The target was a VRR-NUC domain-containing protein from metagenomes.

Target sequence: MKRKDRFKIRITENNVKRLVKDYLDIKGYFHFPITQGLGAYKGIPDRIAVKNGKTIYIEVKKPGGKQSEHQIKFQVDLERAGGEYILITCFEDLINKII

Starting nanobody, numbered sequentially along the chain: QVQLQESGGGLVQPGGSLRLSCAASGSVSNIDFMGWYRQVPGKERELVATILKNGNTYFADSARGRFTISRGNAKNTVYLQMNNLKPEDTAVYYCWSESKGYGYIKTWGQGTQVTVSS

The predicted pose of the binder on its target:
Amino acid sequence: MKRKDRFKIRITENNVKRLVKDYLDIKGYFHFPITQGLGAYKGIPDRIAVKNGKTIYIEVKKPGGKQSEHQIKFQVDLERAGGEYILITCFEDLINKII
Amino acid sequence: QVQLQESGGGLVQPGGSLRLSCAASGSVSNIDFMGWYRQVPGKERELVATILKNGNTYFADSARGRFTISRGNAKNTVYLQMNNLKPEDTAVYYCWSESKGYGYIKTWGQGTQVTVSS
Repeated sequence: MKRKDRFKIRITENNVKRLVKDYLDIKGYFHFPITQGLGAYKGIPDRIAVKNGKTIYIEVKKPGGKQSEHQIKFQVDLERAGGEYILITCFEDLINKII
Repeated sequence: QVQLQESGGGLVQPGGSLRLSCAASGSVSNIDFMGWYRQVPGKERELVATILKNGNTYFADSARGRFTISRGNAKNTVYLQMNNLKPEDTAVYYCWSESKGYGYIKTWGQGTQVTVSS
């Protein structure tokens, strides 16, 4: 039986990743993606950004997207150590959370 | 230091189109983002579309596929082309910008009414 939902064109995670890159470039951050390889720490976020001596760890999800269990644990561990972790799902997250 | 002037709102039938314009003046070289929010009475303003300094665009889900955002030749004017309008698009549409300065400065236009009704 067909679902009744009327589908709309949806924002993808890659759309948000591109937006994050453009935003950080415009705001003058030094930033780079984290590329996972063998032995990578579980839950590592997508990108590191640095400006004015502050380092932030950026996890990207599409709107409505959720962190995995590993990502949540990473965030908890990082924040307990004094690090700054930011979840970005949309443009408004960027302008409100990354100055 | 940045002033925004909107135009192009009005009354249109469902399925119709409107093109909103926003002209920026003043310290326009400092603008990083321009775009459109809309507000239905009793609700918070919601993002519709943004165009970044580099020309890339971003749309809310409600606008994707029906609306486009573009920049004029001088790059100080931004257009929102709204196609296949629906009654739920009825709102006051605000031009918005964020610019560099002392801190980051958000500027809003005065708003333009869009009414979609038969």

No affinities were measured, so every structure and outcome here is a prediction.

The Phe33Thr mutant, in the nanobody's CDR1, ranked far lower than the starting design. The phenyl ring had rested against target Tyr23, Ile26 and Phe91, and with threonine the complex could not be modelled confidently. A small polar side chain was probably unable to cover this hydrophobic patch.

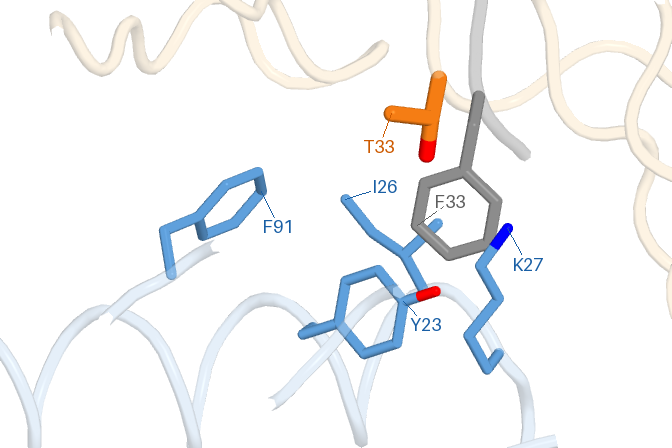
Phe33Thr, with the old side chain in gray, the new one in orange, and target Tyr23, Ile26, Lys27 and Phe91 in blue. In every panel, a dashed line is a polar contact in that particular model; some don't hold up in repeat predictions, and the text doesn't count them.

Phe33Ile also ranked worse than the start, though less severely. It too gave no reliable pose. Isoleucine is nonpolar, which suggested that the patch favored the size or flat face of a ring as well as hydrophobicity.

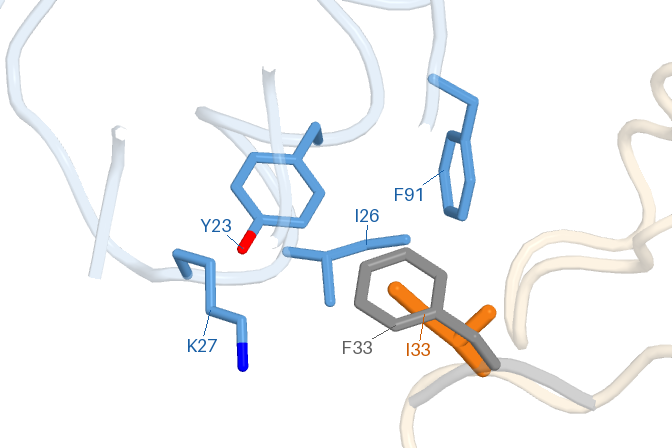
Phe33Ile beside target Tyr23, Ile26, Lys27 and Phe91.

In CDR3, Lys100His made a poorer predicted binder. The lysine had only grazed target Ile26, and the mutant's placement was uncertain, so the contacts did not explain the loss.

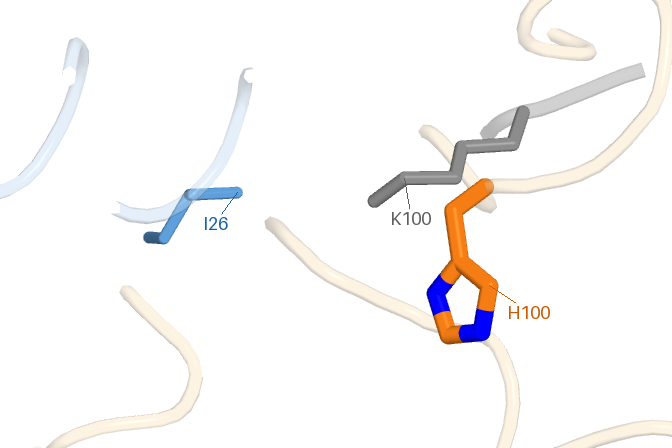
Lys100His with target Ile26.

Asn54Leu, in CDR2, ranked far worse. Asparagine had hydrogen-bonded to Asp22 on a target helix. No dependable pose emerged with leucine, which cannot donate that bond and may have left the carboxylate facing a nonpolar group.

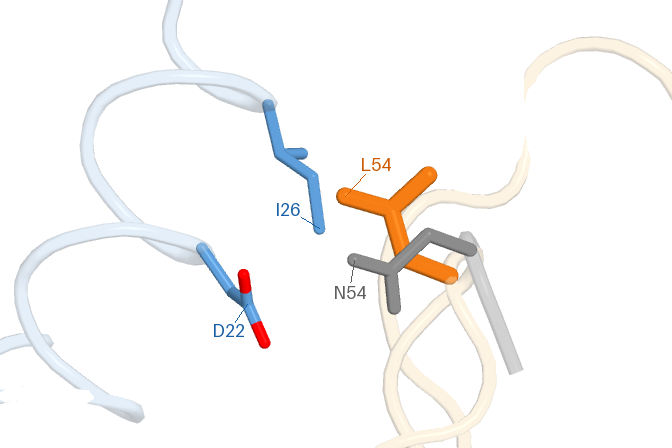
Asn54Leu near target Asp22 and Ile26.

Further along CDR2, Tyr58His ranked lower. The tyrosine had leaned on target Leu19, but without a trustworthy model of the histidine complex, the cause remained open.

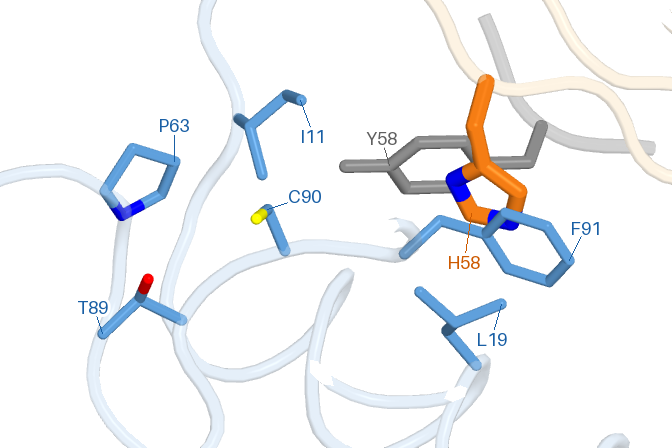
Tyr58His among target residues including Ile11, Leu19, Cys90 and Phe91.

The CDR3 substitution Tyr104Thr ranked about the same, leaving the starting design as the incumbent. Tyrosine had lain against target Lys27 and Ile99 and hydrogen-bonded to Lys51, whereas threonine merely brushed Lys27. Those tyrosine contacts apparently contributed little.

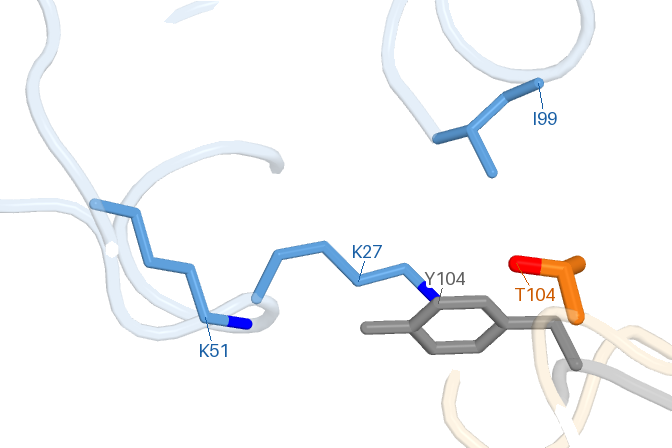
Tyr104Thr with target Lys27, Lys51 and Ile99.

Asn56Arg, in CDR2, ranked higher and became the incumbent. A hydrogen bond to target Asp22 gave way to a salt bridge, and the longer side chain lay along target Arg18, Leu19 and Asp22. Charge pairing and added packing probably outweighed the nearby positive charge of Arg18. Elsewhere, binder Tyr104 lost its hydrogen bond to target Lys51.

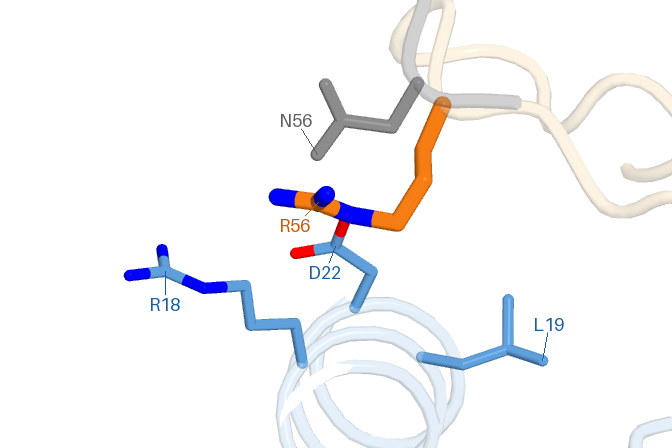
Asn56Arg alongside target Arg18, Leu19 and Asp22.

Adding Lys106Arg in CDR3 gave a better predicted binder again, and it was carried forward. Lysine had scarcely reached target Ile95; arginine packed against it and hydrogen-bonded to its backbone and to target Asn96. The broad guanidinium group, with its several donors, plausibly suited this stretch of helix.

Other contacts moved too and may have contributed. Binder Asp32 gained a salt bridge to target Lys27, and binder Asp61 gained packing and a backbone hydrogen bond with target Ile11. Binder Arg56 and Tyr104 lost their packing against target Leu19 and Lys27, respectively.

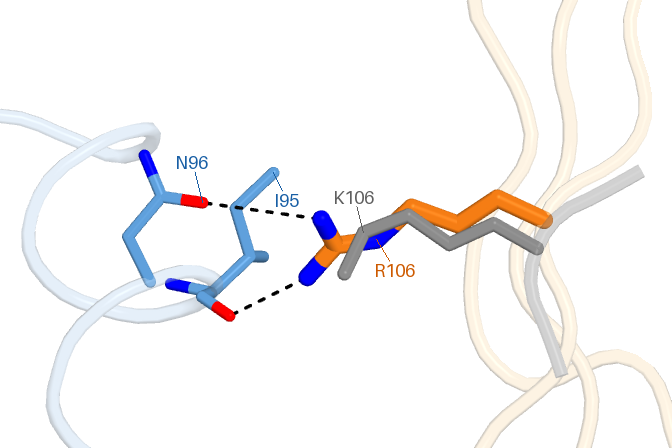
Lys106Arg with target Ile95 and Asn96.

Leu52Phe, in CDR2, ranked roughly level with the incumbent and was not kept. Leucine already touched target Leu19, Asp22 and Ile26, and the ring added Tyr23 and Phe91. Meanwhile, binder Asn54 stopped packing against target Asp22, and framework Arg64 lost a hydrogen bond to target Asn15. The gains and losses may have cancelled.

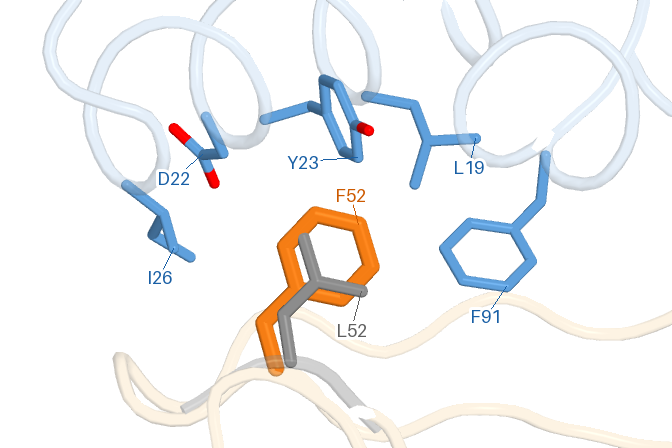
Leu52Phe amid target Leu19, Asp22, Tyr23, Ile26 and Phe91.

At the same position, Leu52Val ranked far lower. The mutant could not be placed on the target with confidence. Since phenylalanine had been tolerated, the likely problem was reach: a short, beta-branched side chain may not span the gap to the target helix.

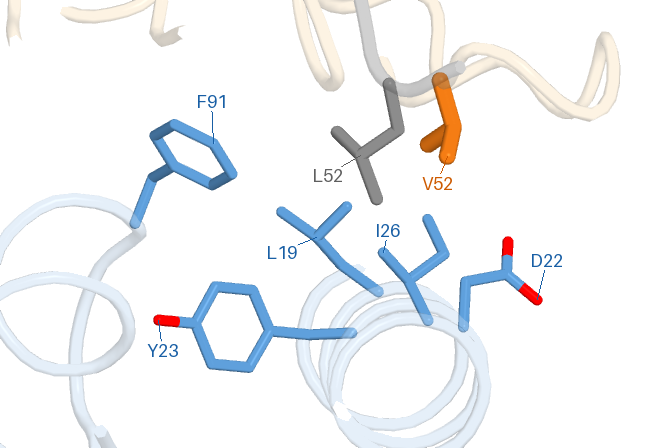
Leu52Val amid target Leu19, Asp22, Tyr23, Ile26 and Phe91.

Val28Thr left the ranking essentially unchanged, and the incumbent stood. Neither side chain at this CDR1 position made persistent contact with the target, consistent with a site outside the interface.

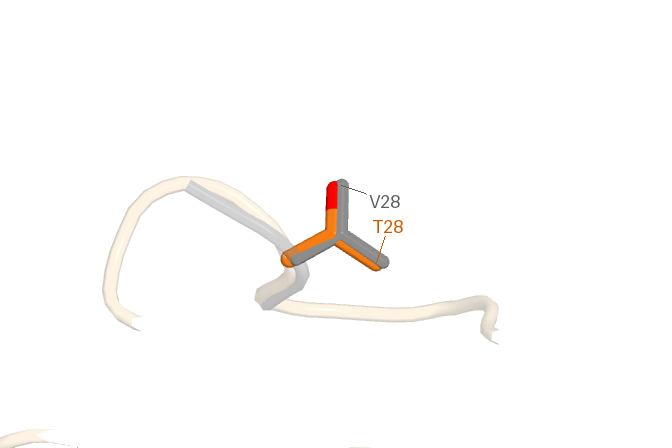
Val28Thr, with no target residue near enough to draw.

Phe33Ala was a far poorer predicted binder. In the incumbent, the ring contacted target Tyr23, Ile26, Lys27, Phe91 and Ile95; alanine held on to none of them, and the nanobody shifted. Binder Leu52 traded target Leu19 for Phe91, and binder Glu98 found a hydrogen bond to target Tyr23, among other rearrangements. As with threonine and isoleucine, nothing seemed to compensate for the missing ring.

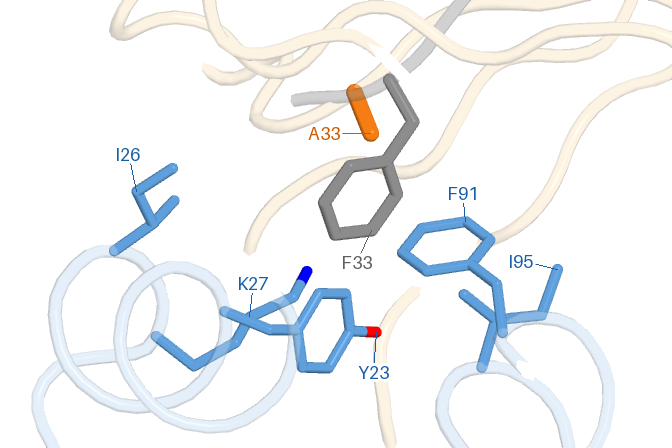
Phe33Ala with target Tyr23, Ile26, Lys27, Phe91 and Ile95.

Tyr58Asp ranked better and took over as the incumbent. Tyrosine had touched target Ile11, Leu19, Cys90 and Phe91, while aspartate kept only Leu19 and Phe91. Around it, binder Leu52 gained target Phe91 and binder Arg56 regained target Leu19. Binder Asp32 lost its salt bridge, and binder Leu47 and Asn54 lost packing against target Phe91 and Asp22, respectively.

Removing a bulky ring may have let the neighbors settle against the hydrophobic surface, which histidine, itself a ring, might not have allowed. That comparison was tentative, because histidine had been tried in the starting design, and aspartate's own contacts did not explain the gain.

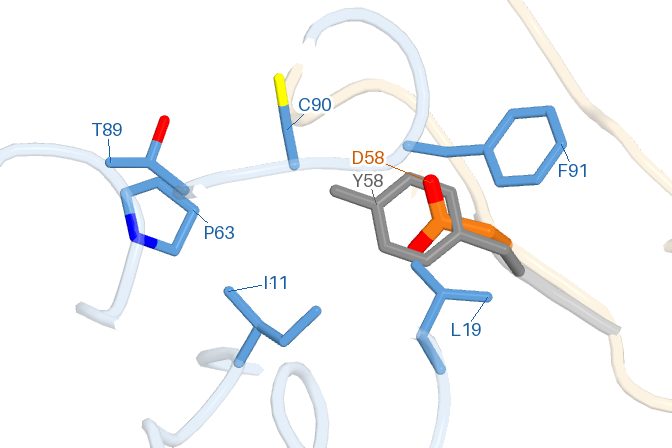
Tyr58Asp among target residues including Ile11, Leu19, Cys90 and Phe91.

Back in CDR1, Asp32Leu ranked lower than the new incumbent. Both side chains touched target Ile26, so leucine found no additional partner. Binder Tyr104 moved from target Ile99 to Lys27 and Lys51, and binder Lys100 lost a hydrogen bond to the target Ile26 backbone. The cost may have come from this disturbance of CDR3, or from removing a negative charge near target Lys27.

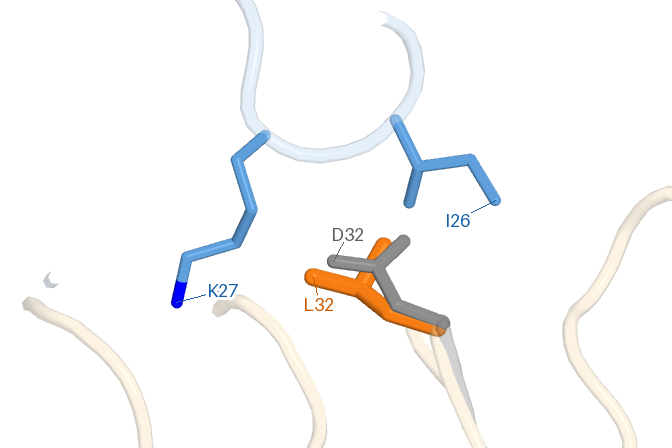
Asp32Leu next to target Ile26 and Lys27.

The Asn54Lys mutant ranked far worse. The hydrogen bond to target Asp22 disappeared, lysine found no lasting contact, and the pose shifted. Although its charge complemented the aspartate, lysine fared badly just as leucine had, suggesting that this site depended on the length and geometry of a short polar side chain.

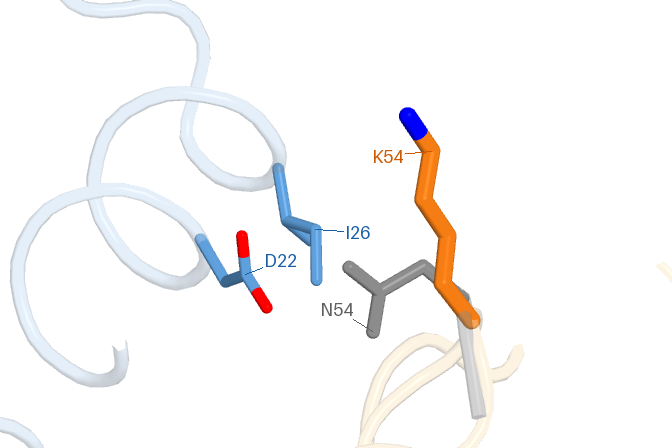
Asn54Lys near target Asp22 and Ile26.

The reversion Arg56Asn ranked lower, so arginine stayed. Its salt bridge to target Asp22 and its packing along that helix shrank to a hydrogen bond with Asp22. Binder Leu52 also lost target Leu19, and binder Trp96 lost target Phe91. Arginine's advantage thus held in a second background, perhaps partly by keeping nearby hydrophobic contacts seated.

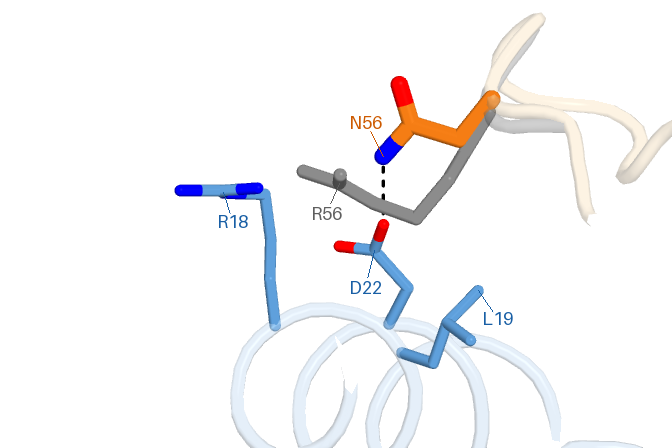
Arg56Asn alongside target Arg18, Leu19 and Asp22.

Lys53Leu, in CDR2, produced a far poorer predicted binder. Either residue lay against target Ile26. Binder Asp32 recovered its salt bridge to target Lys27, while binder Lys100 lost its hydrogen bond to the target Ile26 backbone, as it had with Asp32Leu. That bond may have mattered, but these modest changes did not readily explain so large a drop.

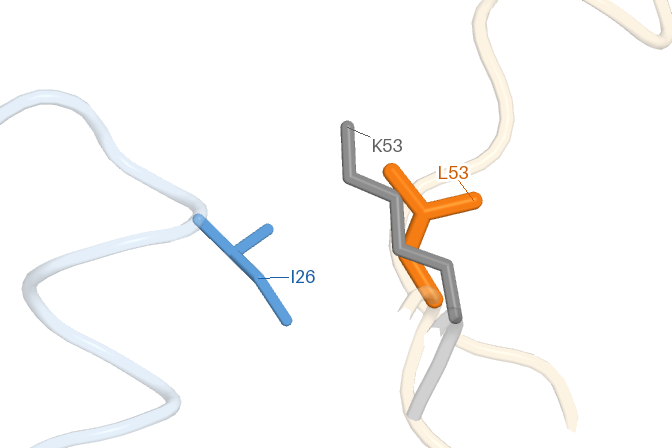
Lys53Leu with target Ile26.

The best design overall was Asn56Arg/Tyr58Asp/Lys106Arg, which ranked far higher than the start and had a confidently predicted interface.

Final sequence: QVQLQESGGGLVQPGGSLRLSCAASGSVSNIDFMGWYRQVPGKERELVATILKNGRTDFADSARGRFTISRGNAKNTVYLQMNNLKPEDTAVYYCWSESKGYGYIRTWGQGTQVTVSS

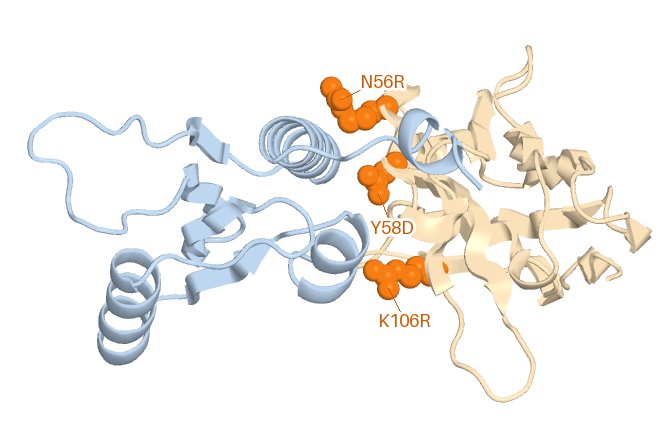
The whole final complex, with the target in pale blue, the binder in pale orange, and the side chains changed by Asn56Arg/Tyr58Asp/Lys106Arg as orange spheres.

Taken together, the predictions favored a binder that covered the target's helical hydrophobic surface at Leu19, Tyr23, Ile26 and Phe91 and made polar contacts around it. On the binder, that meant an aromatic ring at position 33 and a hydrophobic side chain with at least leucine's reach at 52. Target Asp22 was best served by binder Asn54 as a short hydrogen-bond donor and Arg56 as a salt-bridge partner. Arginine was preferred at binder position 106, where it reached the target Ile95 backbone, and aspartate at 58.

The predictions disfavored shrinking binder residues 33 or 52, putting leucine or lysine at 54, or putting histidine at 58. They also argued for keeping binder Asp32, Lys53 and Lys100, although each was tested with only one replacement. Binder positions 28 and 104 accepted threonine with little effect, and extra bulk at 52 brought no predicted benefit.